Biochemist: The target is the probable endolytic peptidoglycan transglycosylase RlpA from Hymenobacter, possibly just one domain of it: MGACVTGRSPAPYTESGIGTYYADKFEGRPTASGTTYRSRQLTAAHKTLPFGTVVRVTNPRNGRSVEVTITDRGPHVKGRIIDLSKEAARRIGIFGQGMAPVELRVVRAAPSR

The starting minibinder is: EESELERVDRELDRLFEEYDDAYRAYRAAKRSGGDPSELSRRVAELLERLVEMAERYIRLRRRAA

A model of the two together, with the target as the first chain:
Amino acid sequence: MGACVTGRSPAPYTESGIGTYYADKFEGRPTASGTTYRSRQLTAAHKTLPFGTVVRVTNPRNGRSVEVTITDRGPHVKGRIIDLSKEAARRIGIFGQGMAPVELRVVRAAPSR
Amino acid sequence: EESELERVDRELDRLFEEYDDAYRAYRAAKRSGGDPSELSRRVAELLERLVEMAERYIRLRRRAA
């Protein structure tokens, strides 16, 4: 039995929704992947993407993008699809309001091993 | 003569502004020891509408590309 052929082969994973960022109080705390959250790193939390996945996050209103590594789980609020590190949020211009519309595109899958 | 993309963009601005106001009121209620339940519900409602409008904006942007 080779590859599963019962479903469609999906295009690269994409998702749209609202993105936010970690509050300052999370600095230095362990993440679900066992790493430590550092606000200056380019990381994010996602509900289901494997840890180590690299996604490009784009703010469609200003066209800015940043690539982040998924290291954590959440957010567990309907409609919010990603919590960015503070530095990632700053790069795509969501720092002031605390949230923005975002598009996610997987650009590198997590290592399978 | 405003395009649909421009109308949706304007509506996003209105929704973010309403969200900011509701969130600020929610935080004030929590700090004062008040009951923030109604404000929490309003914030959640606004977030749901923001999600819908953001998805519409993204679809319209792709068509304009």

Where does it sit?

Structural biologist: Its two helices cover target strand residues, including Ile18, Pro101 and Glu103, and loops bearing Pro60, Arg61, Gly79, Arg80, Gln97 and Met99. Both chains have an Arg61, so I'll specify which. Every structure and every gain or loss here is a computational estimate, not a measurement.

Biochemist: Would you keep the D9S+L50I mutant or drop it?

Structural biologist: Drop it; predicted binding suffers. Binder Asp9 holds target Arg61 through a salt bridge and a backbone hydrogen bond, while binder Leu50 rests on target Ile18. Serine gives up the charge, a plausible cost, but the mutant cannot be placed reliably.

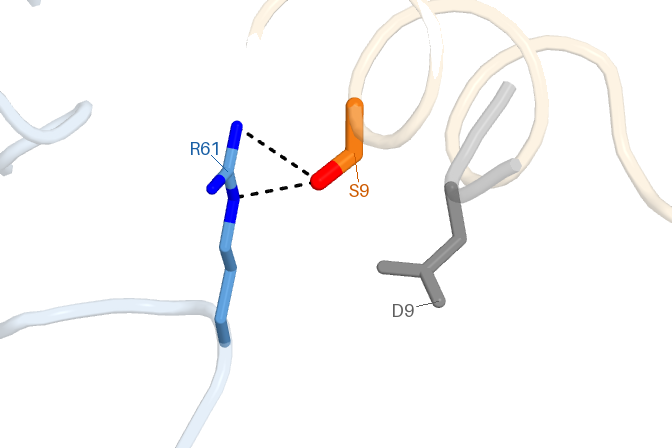
D9S beside target Arg61, with the old side chain gray, the new one orange and target residues blue. Dashes in these pictures mark polar contacts in a single prediction; the discussion ignores those that don't recur across predictions.

Biochemist: Which binds more tightly, E55D+I58F or the reference, our best design so far?

Structural biologist: The reference, by a wide predicted margin. Binder Glu55 only grazes target Ser16, but binder Ile58 fits against target Pro60 and Glu103. A phenyl ring may be too bulky there, though the mutant's docking is uncertain.

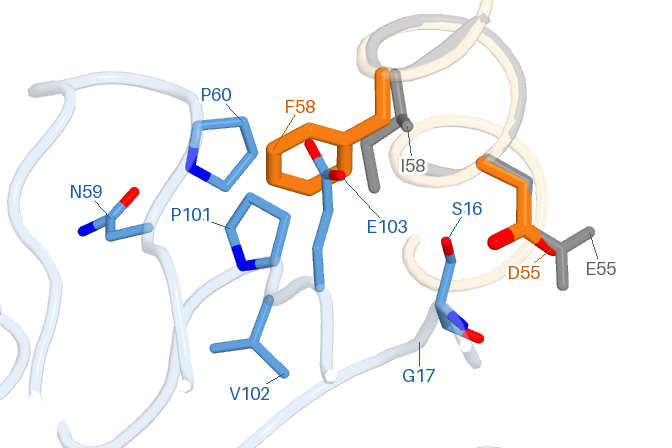
I58F and E55D overlaid on the reference pose, near target Ser16, Pro60 and Glu103.

Biochemist: Would D20N+L47I+A54R be a step backward?

Structural biologist: Yes, predicted binding worsens sharply, with no dependable pose. Binder Asp20 skims target Gln97, binder Leu47 meets target Ile18, Arg80 and Met99, and binder Ala54 faces target Pro101. I suspect arginine overfills the alanine's space.

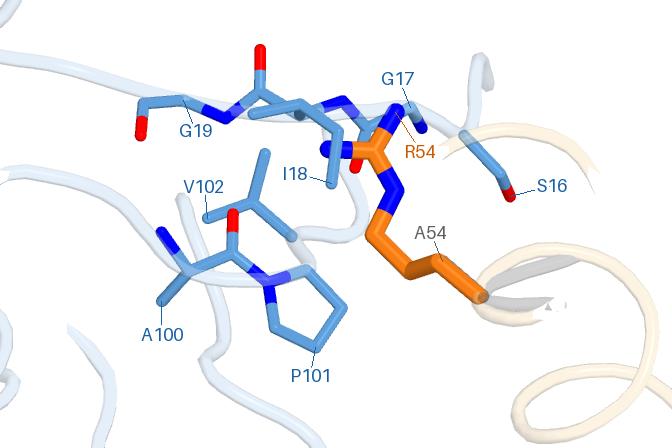
A54R overlaid on the reference pose, near target Ile18 and Pro101.

Biochemist: Would F16I+Y19H make the binder better?

Structural biologist: Probably, yes, so it becomes the reference. Binder Phe16 lies across target Gln97, Met99, Ala100 and Pro101, whereas isoleucine only brushes the target. Histidine keeps the tyrosine's contact with target Met99, and binder Leu12 now reaches target Pro101. Smaller side chains may let the first helix settle differently.

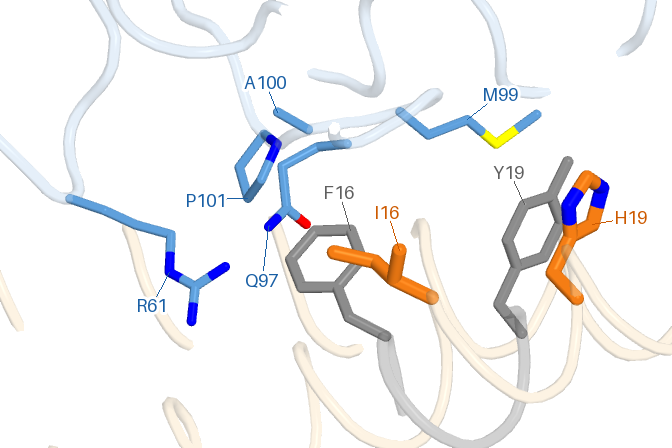
F16I and Y19H with target Gln97, Met99 and Pro101.

Biochemist: How would a binder carrying D13E+R62N fare?

Structural biologist: Likely far worse than the reference. Binder Asp13 pairs with target Arg61, and binder Arg62 with target Glu103. Glutamate lengthens one partner and asparagine neutralizes the other. Both salt bridges could suffer, but no trustworthy complex emerges to check.

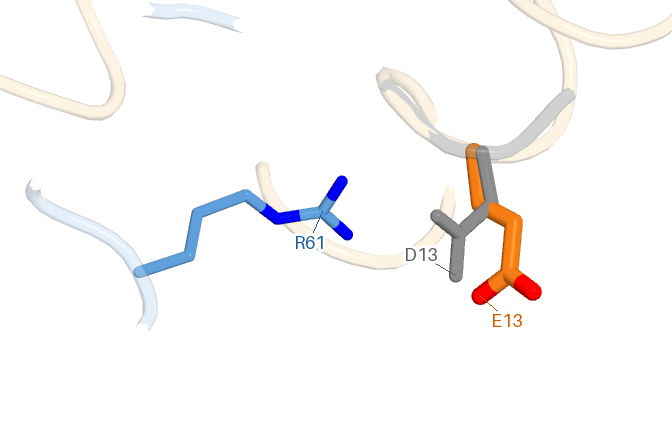
D13E overlaid on the reference pose, beside target Arg61.

Biochemist: Keep or drop D9T+I58W?

Structural biologist: Drop it; predicted binding falls steeply and the placement is unreliable. Threonine cannot replace binder Asp9's salt bridge to target Arg61, and tryptophan may crowd target Pro60 and Glu103, where isoleucine fits.

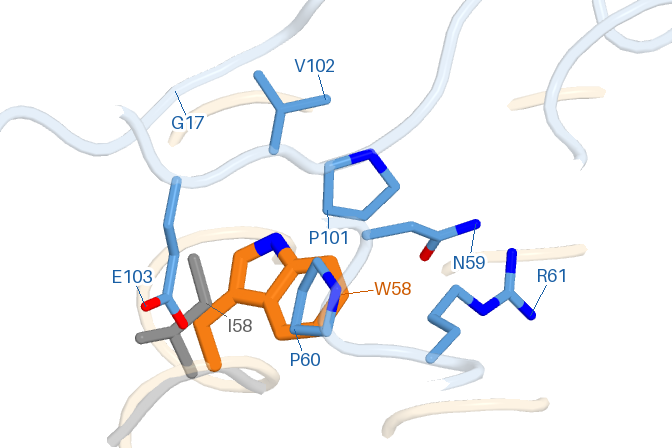
I58W overlaid on the reference pose, near target Pro60 and Glu103.

Biochemist: Compare D20G+L47F with the reference: which binds more tightly?

Structural biologist: The mutant is predicted to, and both substitutions carry forward. Binder Phe47 retains leucine's contacts with target Ile18, Arg80 and Met99 and extends to Val77 and Gly79. Binder position 20 goes from no steady contact to grazing target Gln97. The broader ring is the likelier contributor, though it isn't tested alone.

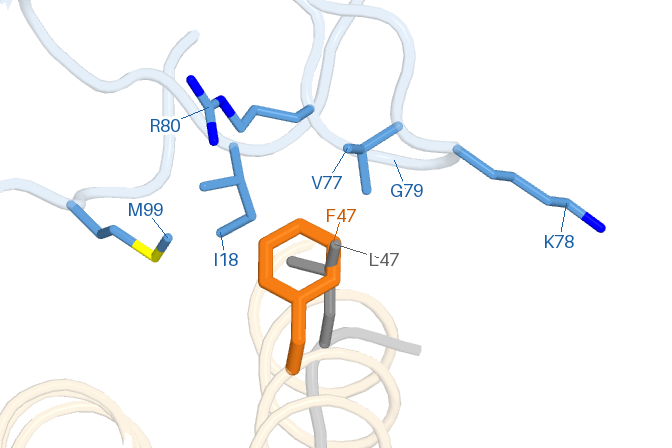
L47F among target Ile18, Val77, Gly79, Arg80 and Met99.

Biochemist: Is D13A+L50I a step backward?

Structural biologist: Yes, modelled binding worsens. Binder Ile50 meets target Ile18 and Met99 as leucine does, but alanine forfeits the salt bridge to target Arg61. Binder Asp9's backbone hydrogen bond and Leu12's contact with that arginine also go, and binder Phe47 leaves target Gly79. New contacts with target Met99 and Ser16 apparently don't compensate.

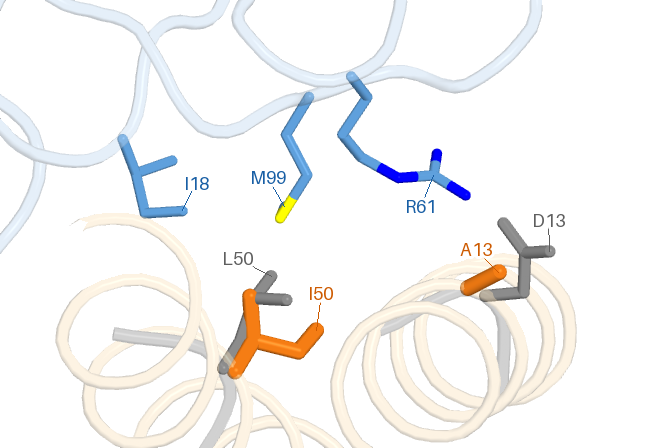
L50I and D13A with target Ile18, Arg61 and Met99.

Biochemist: Would D13F+A54L improve the binder?

Structural biologist: Probably not; it looks much worse, and its position is unresolved. Phenylalanine removes a charge partner for target Arg61, while leucine adds bulk where binder Ala54 already meets target Pro101. Either could be responsible.

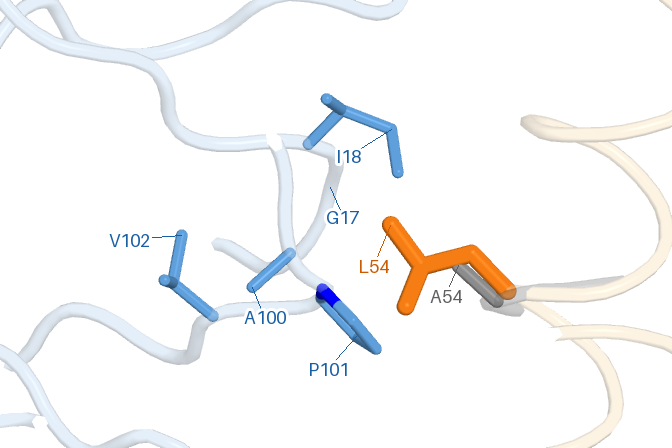
A54L overlaid on the reference pose, near target Ile18 and Pro101.

Biochemist: How would D9E+D21E fare?

Structural biologist: Likely far worse than the reference. Binder position 21 makes no steady contact either way. Binder Glu9 still forms the salt bridge and lies against target Arg61, but loses the backbone hydrogen bond. That suggests aspartate's shorter reach matters as well as its charge.

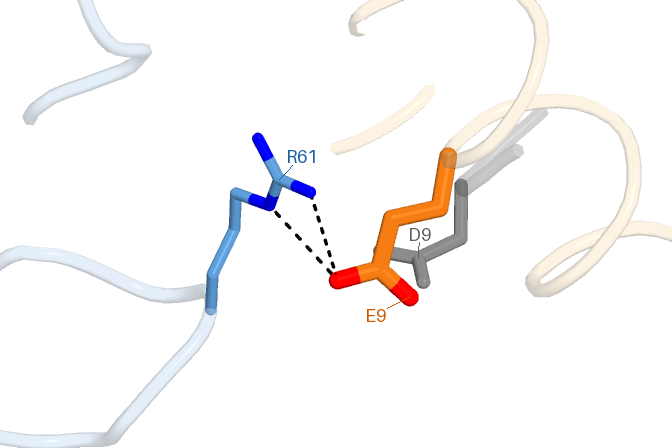
D9E beside target Arg61.

Biochemist: Would you keep F47H+Y57F?

Structural biologist: No; predicted binding declines. Binder Phe57 preserves tyrosine's contacts with target Pro60 and Arg61. Binder His47 keeps target Val77 and Arg80 and hydrogen-bonds to the Lys78 backbone, but gives up Ile18, Gly79 and Met99. Binder Leu50 also leaves target Ile18. The polar bond seems a poor trade for that nonpolar coverage.

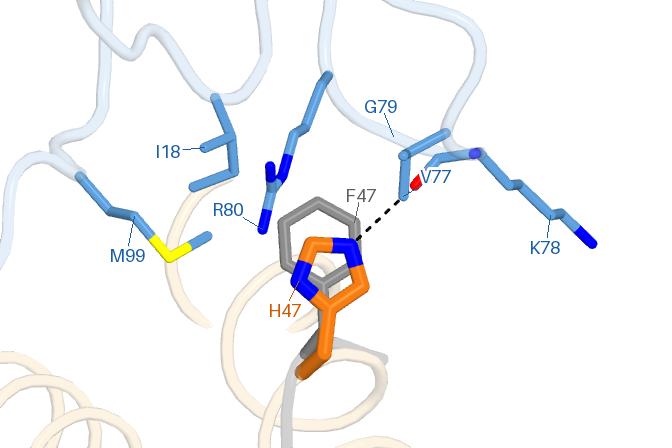
F47H with target Ile18, Val77, Lys78, Arg80 and Met99.

Biochemist: Which binds more tightly, E17K+L50K+A54S or the reference?

Structural biologist: The reference, by far, in the predictions; the mutant has no convincing placement. Binder Glu17 has no steady partner, but Leu50 and Ala54 cover target Ile18, Met99 and Pro101. Lysine and serine would bring charge and polarity to that greasy surface.

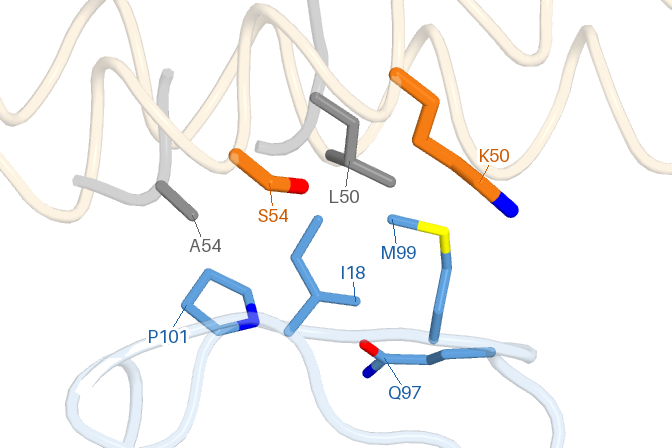
L50K and A54S with target Ile18, Met99 and Pro101.

Biochemist: Would E1S+E18L+E55A set the binder back?

Structural biologist: No, it is a predicted step forward and the new reference. These binder positions, at the N terminus and in each helix, make no steady target contact before or after. The binder sheds negative charge, but the contacts don't explain the gain.

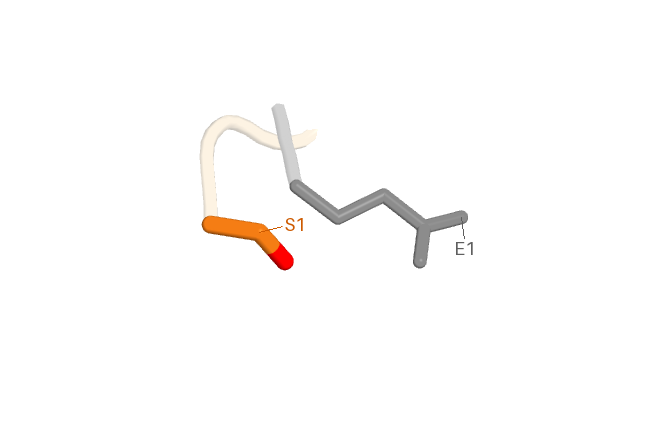
E1S, with no target residue close enough to draw.

Biochemist: Would D13E+Y57E make it better?

Structural biologist: Probably not; it looks far worse, with no reliable docking. Binder Tyr57's ring lies against target Pro60 and Arg61, and glutamate offers no such flat surface. Lengthening binder Asp13 may also disturb its salt bridge to that arginine.

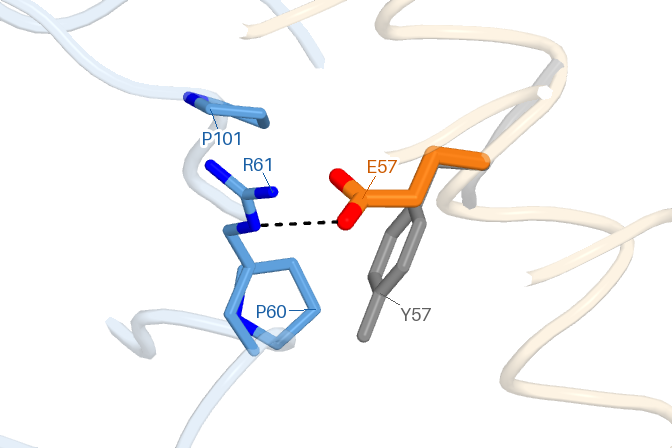
Y57E near target Pro60, Arg61 and Pro101.

Biochemist: How would a binder with Y23D+A54G fare?

Structural biologist: Likely better than the reference, which it replaces. Binder position 23 has no steady contact either way. Binder Ala54 touches target Ile18 and Pro101, whereas glycine only skims Pro101. Binder Leu50 loses target Ile18, but binder Asp13 gains a hydrogen bond to target Gln97. Removing the methyl may permit a small, useful shift.

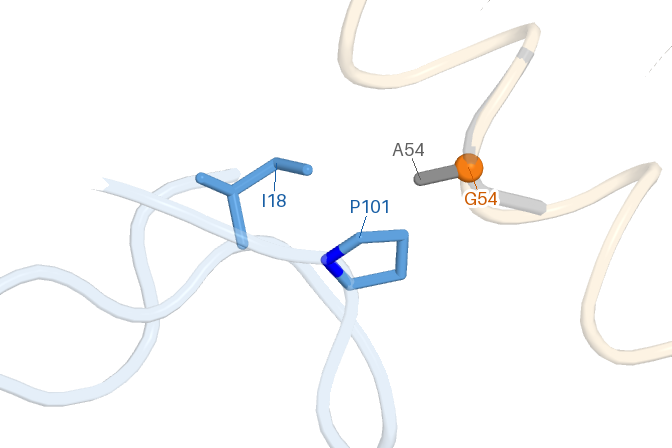
A54G with target Ile18 and Pro101.

Biochemist: Keep or drop L50E+I58R?

Structural biologist: Drop it; predicted binding suffers badly. In this reference, binder Leu50 contacts target Met99, and binder Ile58 meets target Pro101 and Glu103. Arginine might seem a natural partner for that glutamate, but both substitutions replace hydrophobic contacts with charges, and no credible pose results.

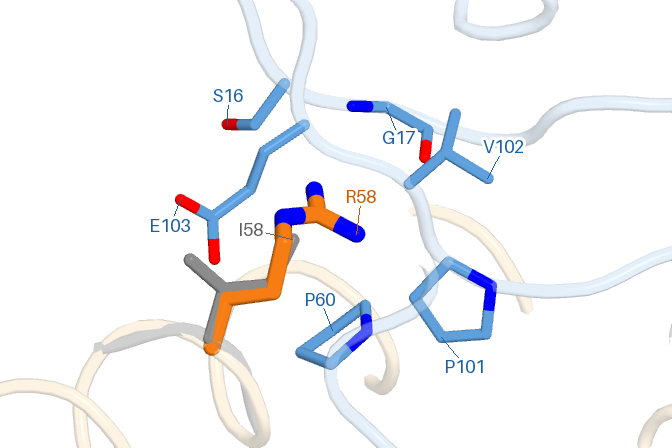
I58R overlaid on the reference pose, near target Pro101 and Glu103.

Biochemist: Which binds more tightly, D9W+H19W+R61E or the reference?

Structural biologist: The reference is predicted to, by a lot. The mutant removes binder Asp9's charge beside target Arg61, enlarges binder His19 against target Met99, and replaces binder Arg61, which hydrogen-bonds to the target Pro60 backbone. Glutamate's side chain cannot donate that bond. With the docking uncertain, I can't apportion blame.

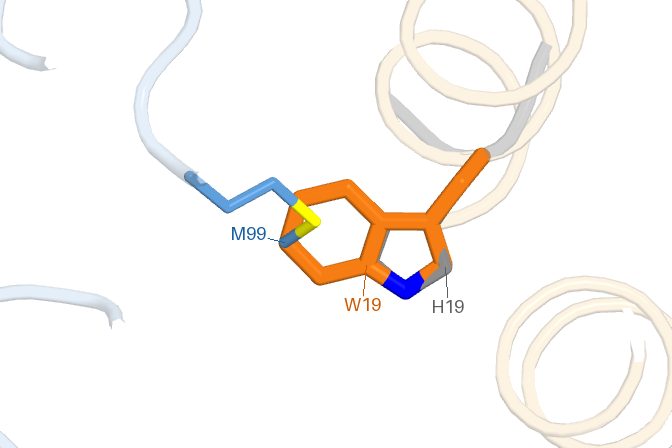
H19W overlaid on the reference pose, beside target Met99.

Biochemist: Would I16T+Y57D be a step backward?

Structural biologist: Yes, a large predicted one. Binder Ile16 now contacts target Gln97 and Met99; threonine keeps only Gln97. Aspartate scarcely reaches target Pro60 and Arg61, which the tyrosine covers. Binder Asp13 loses its bond to target Gln97, and the two chains' Arg61 side chains approach each other, so repulsion may add to the lost packing.

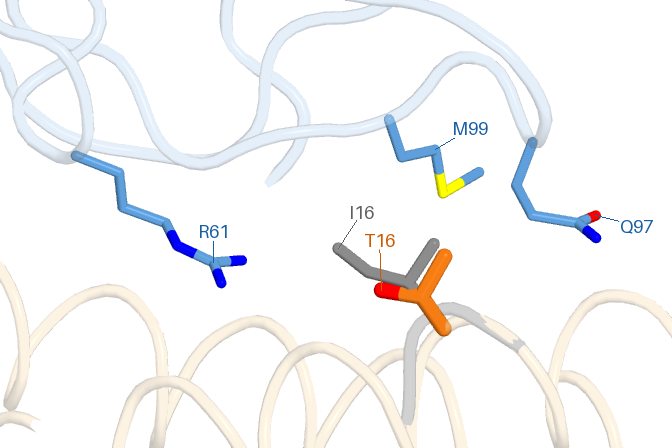
I16T with target Arg61, Gln97 and Met99.

Biochemist: Would Y57W+I58R make the binder better?

Structural biologist: Probably not; it looks much worse and cannot be placed with confidence. Tryptophan enlarges the ring against target Pro60 and Arg61, while arginine replaces the compact contact with target Pro101 and Glu103. Either may fit poorly.

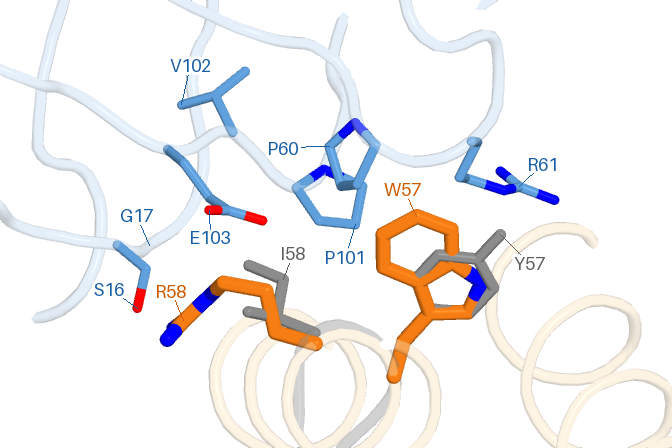
I58R and Y57W overlaid on the reference pose, near target Pro60, Arg61, Pro101 and Glu103.

Biochemist: Which design comes out best overall?

Structural biologist: The one carrying E1S+F16I+E18L+Y19H+D20G+Y23D+L47F+A54G+E55A. It is predicted to bind far better than the start, with a confidently modelled interface: SESELERVDRELDRLIELHGDADRAYRAAKRSGGDPSELSRRVAELFERLVEMGARYIRLRRRAA

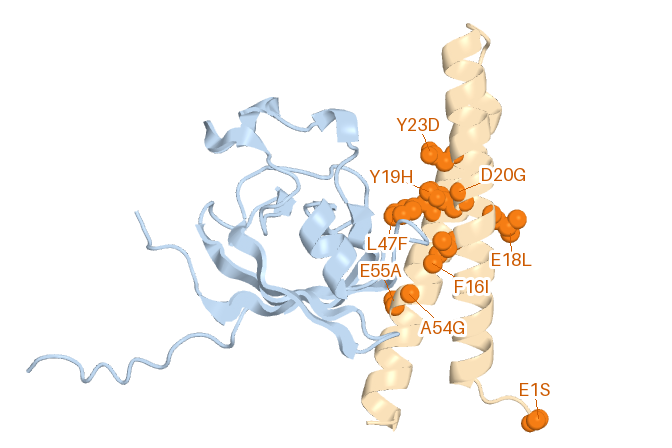
The final complex, target pale blue and binder pale orange, with side chains that differ from the start as orange spheres.

Biochemist: What does this target want from a binder?

Structural biologist: The substitutions come in groups, so individual preferences are inferences. The predictions favor short acids, binder Asp9 and Asp13, around target Arg61, with Leu12 alongside. They favor binder Phe47 spread across target Ile18, Val77, Gly79, Arg80 and Met99, with Val51 at target Gly79, and binder Ile16, His19 and Leu50 around target Met99. Binder position 54, facing target Pro101, does best tiny.

Further along that helix, they favor binder Tyr57 against target Pro60 and Arg61, and compact, hydrophobic Ile58 against target Pro101 and Glu103. Binder Arg61 supplies a hydrogen bond to the target Pro60 backbone, and binder Arg62 a salt bridge to target Glu103.

On the binder, the predictions argue against lengthening or neutralizing the acids at 9 and 13, adding bulk at 54 or 58, putting a polar ring at 47, and placing charges at 50, 57 or 58.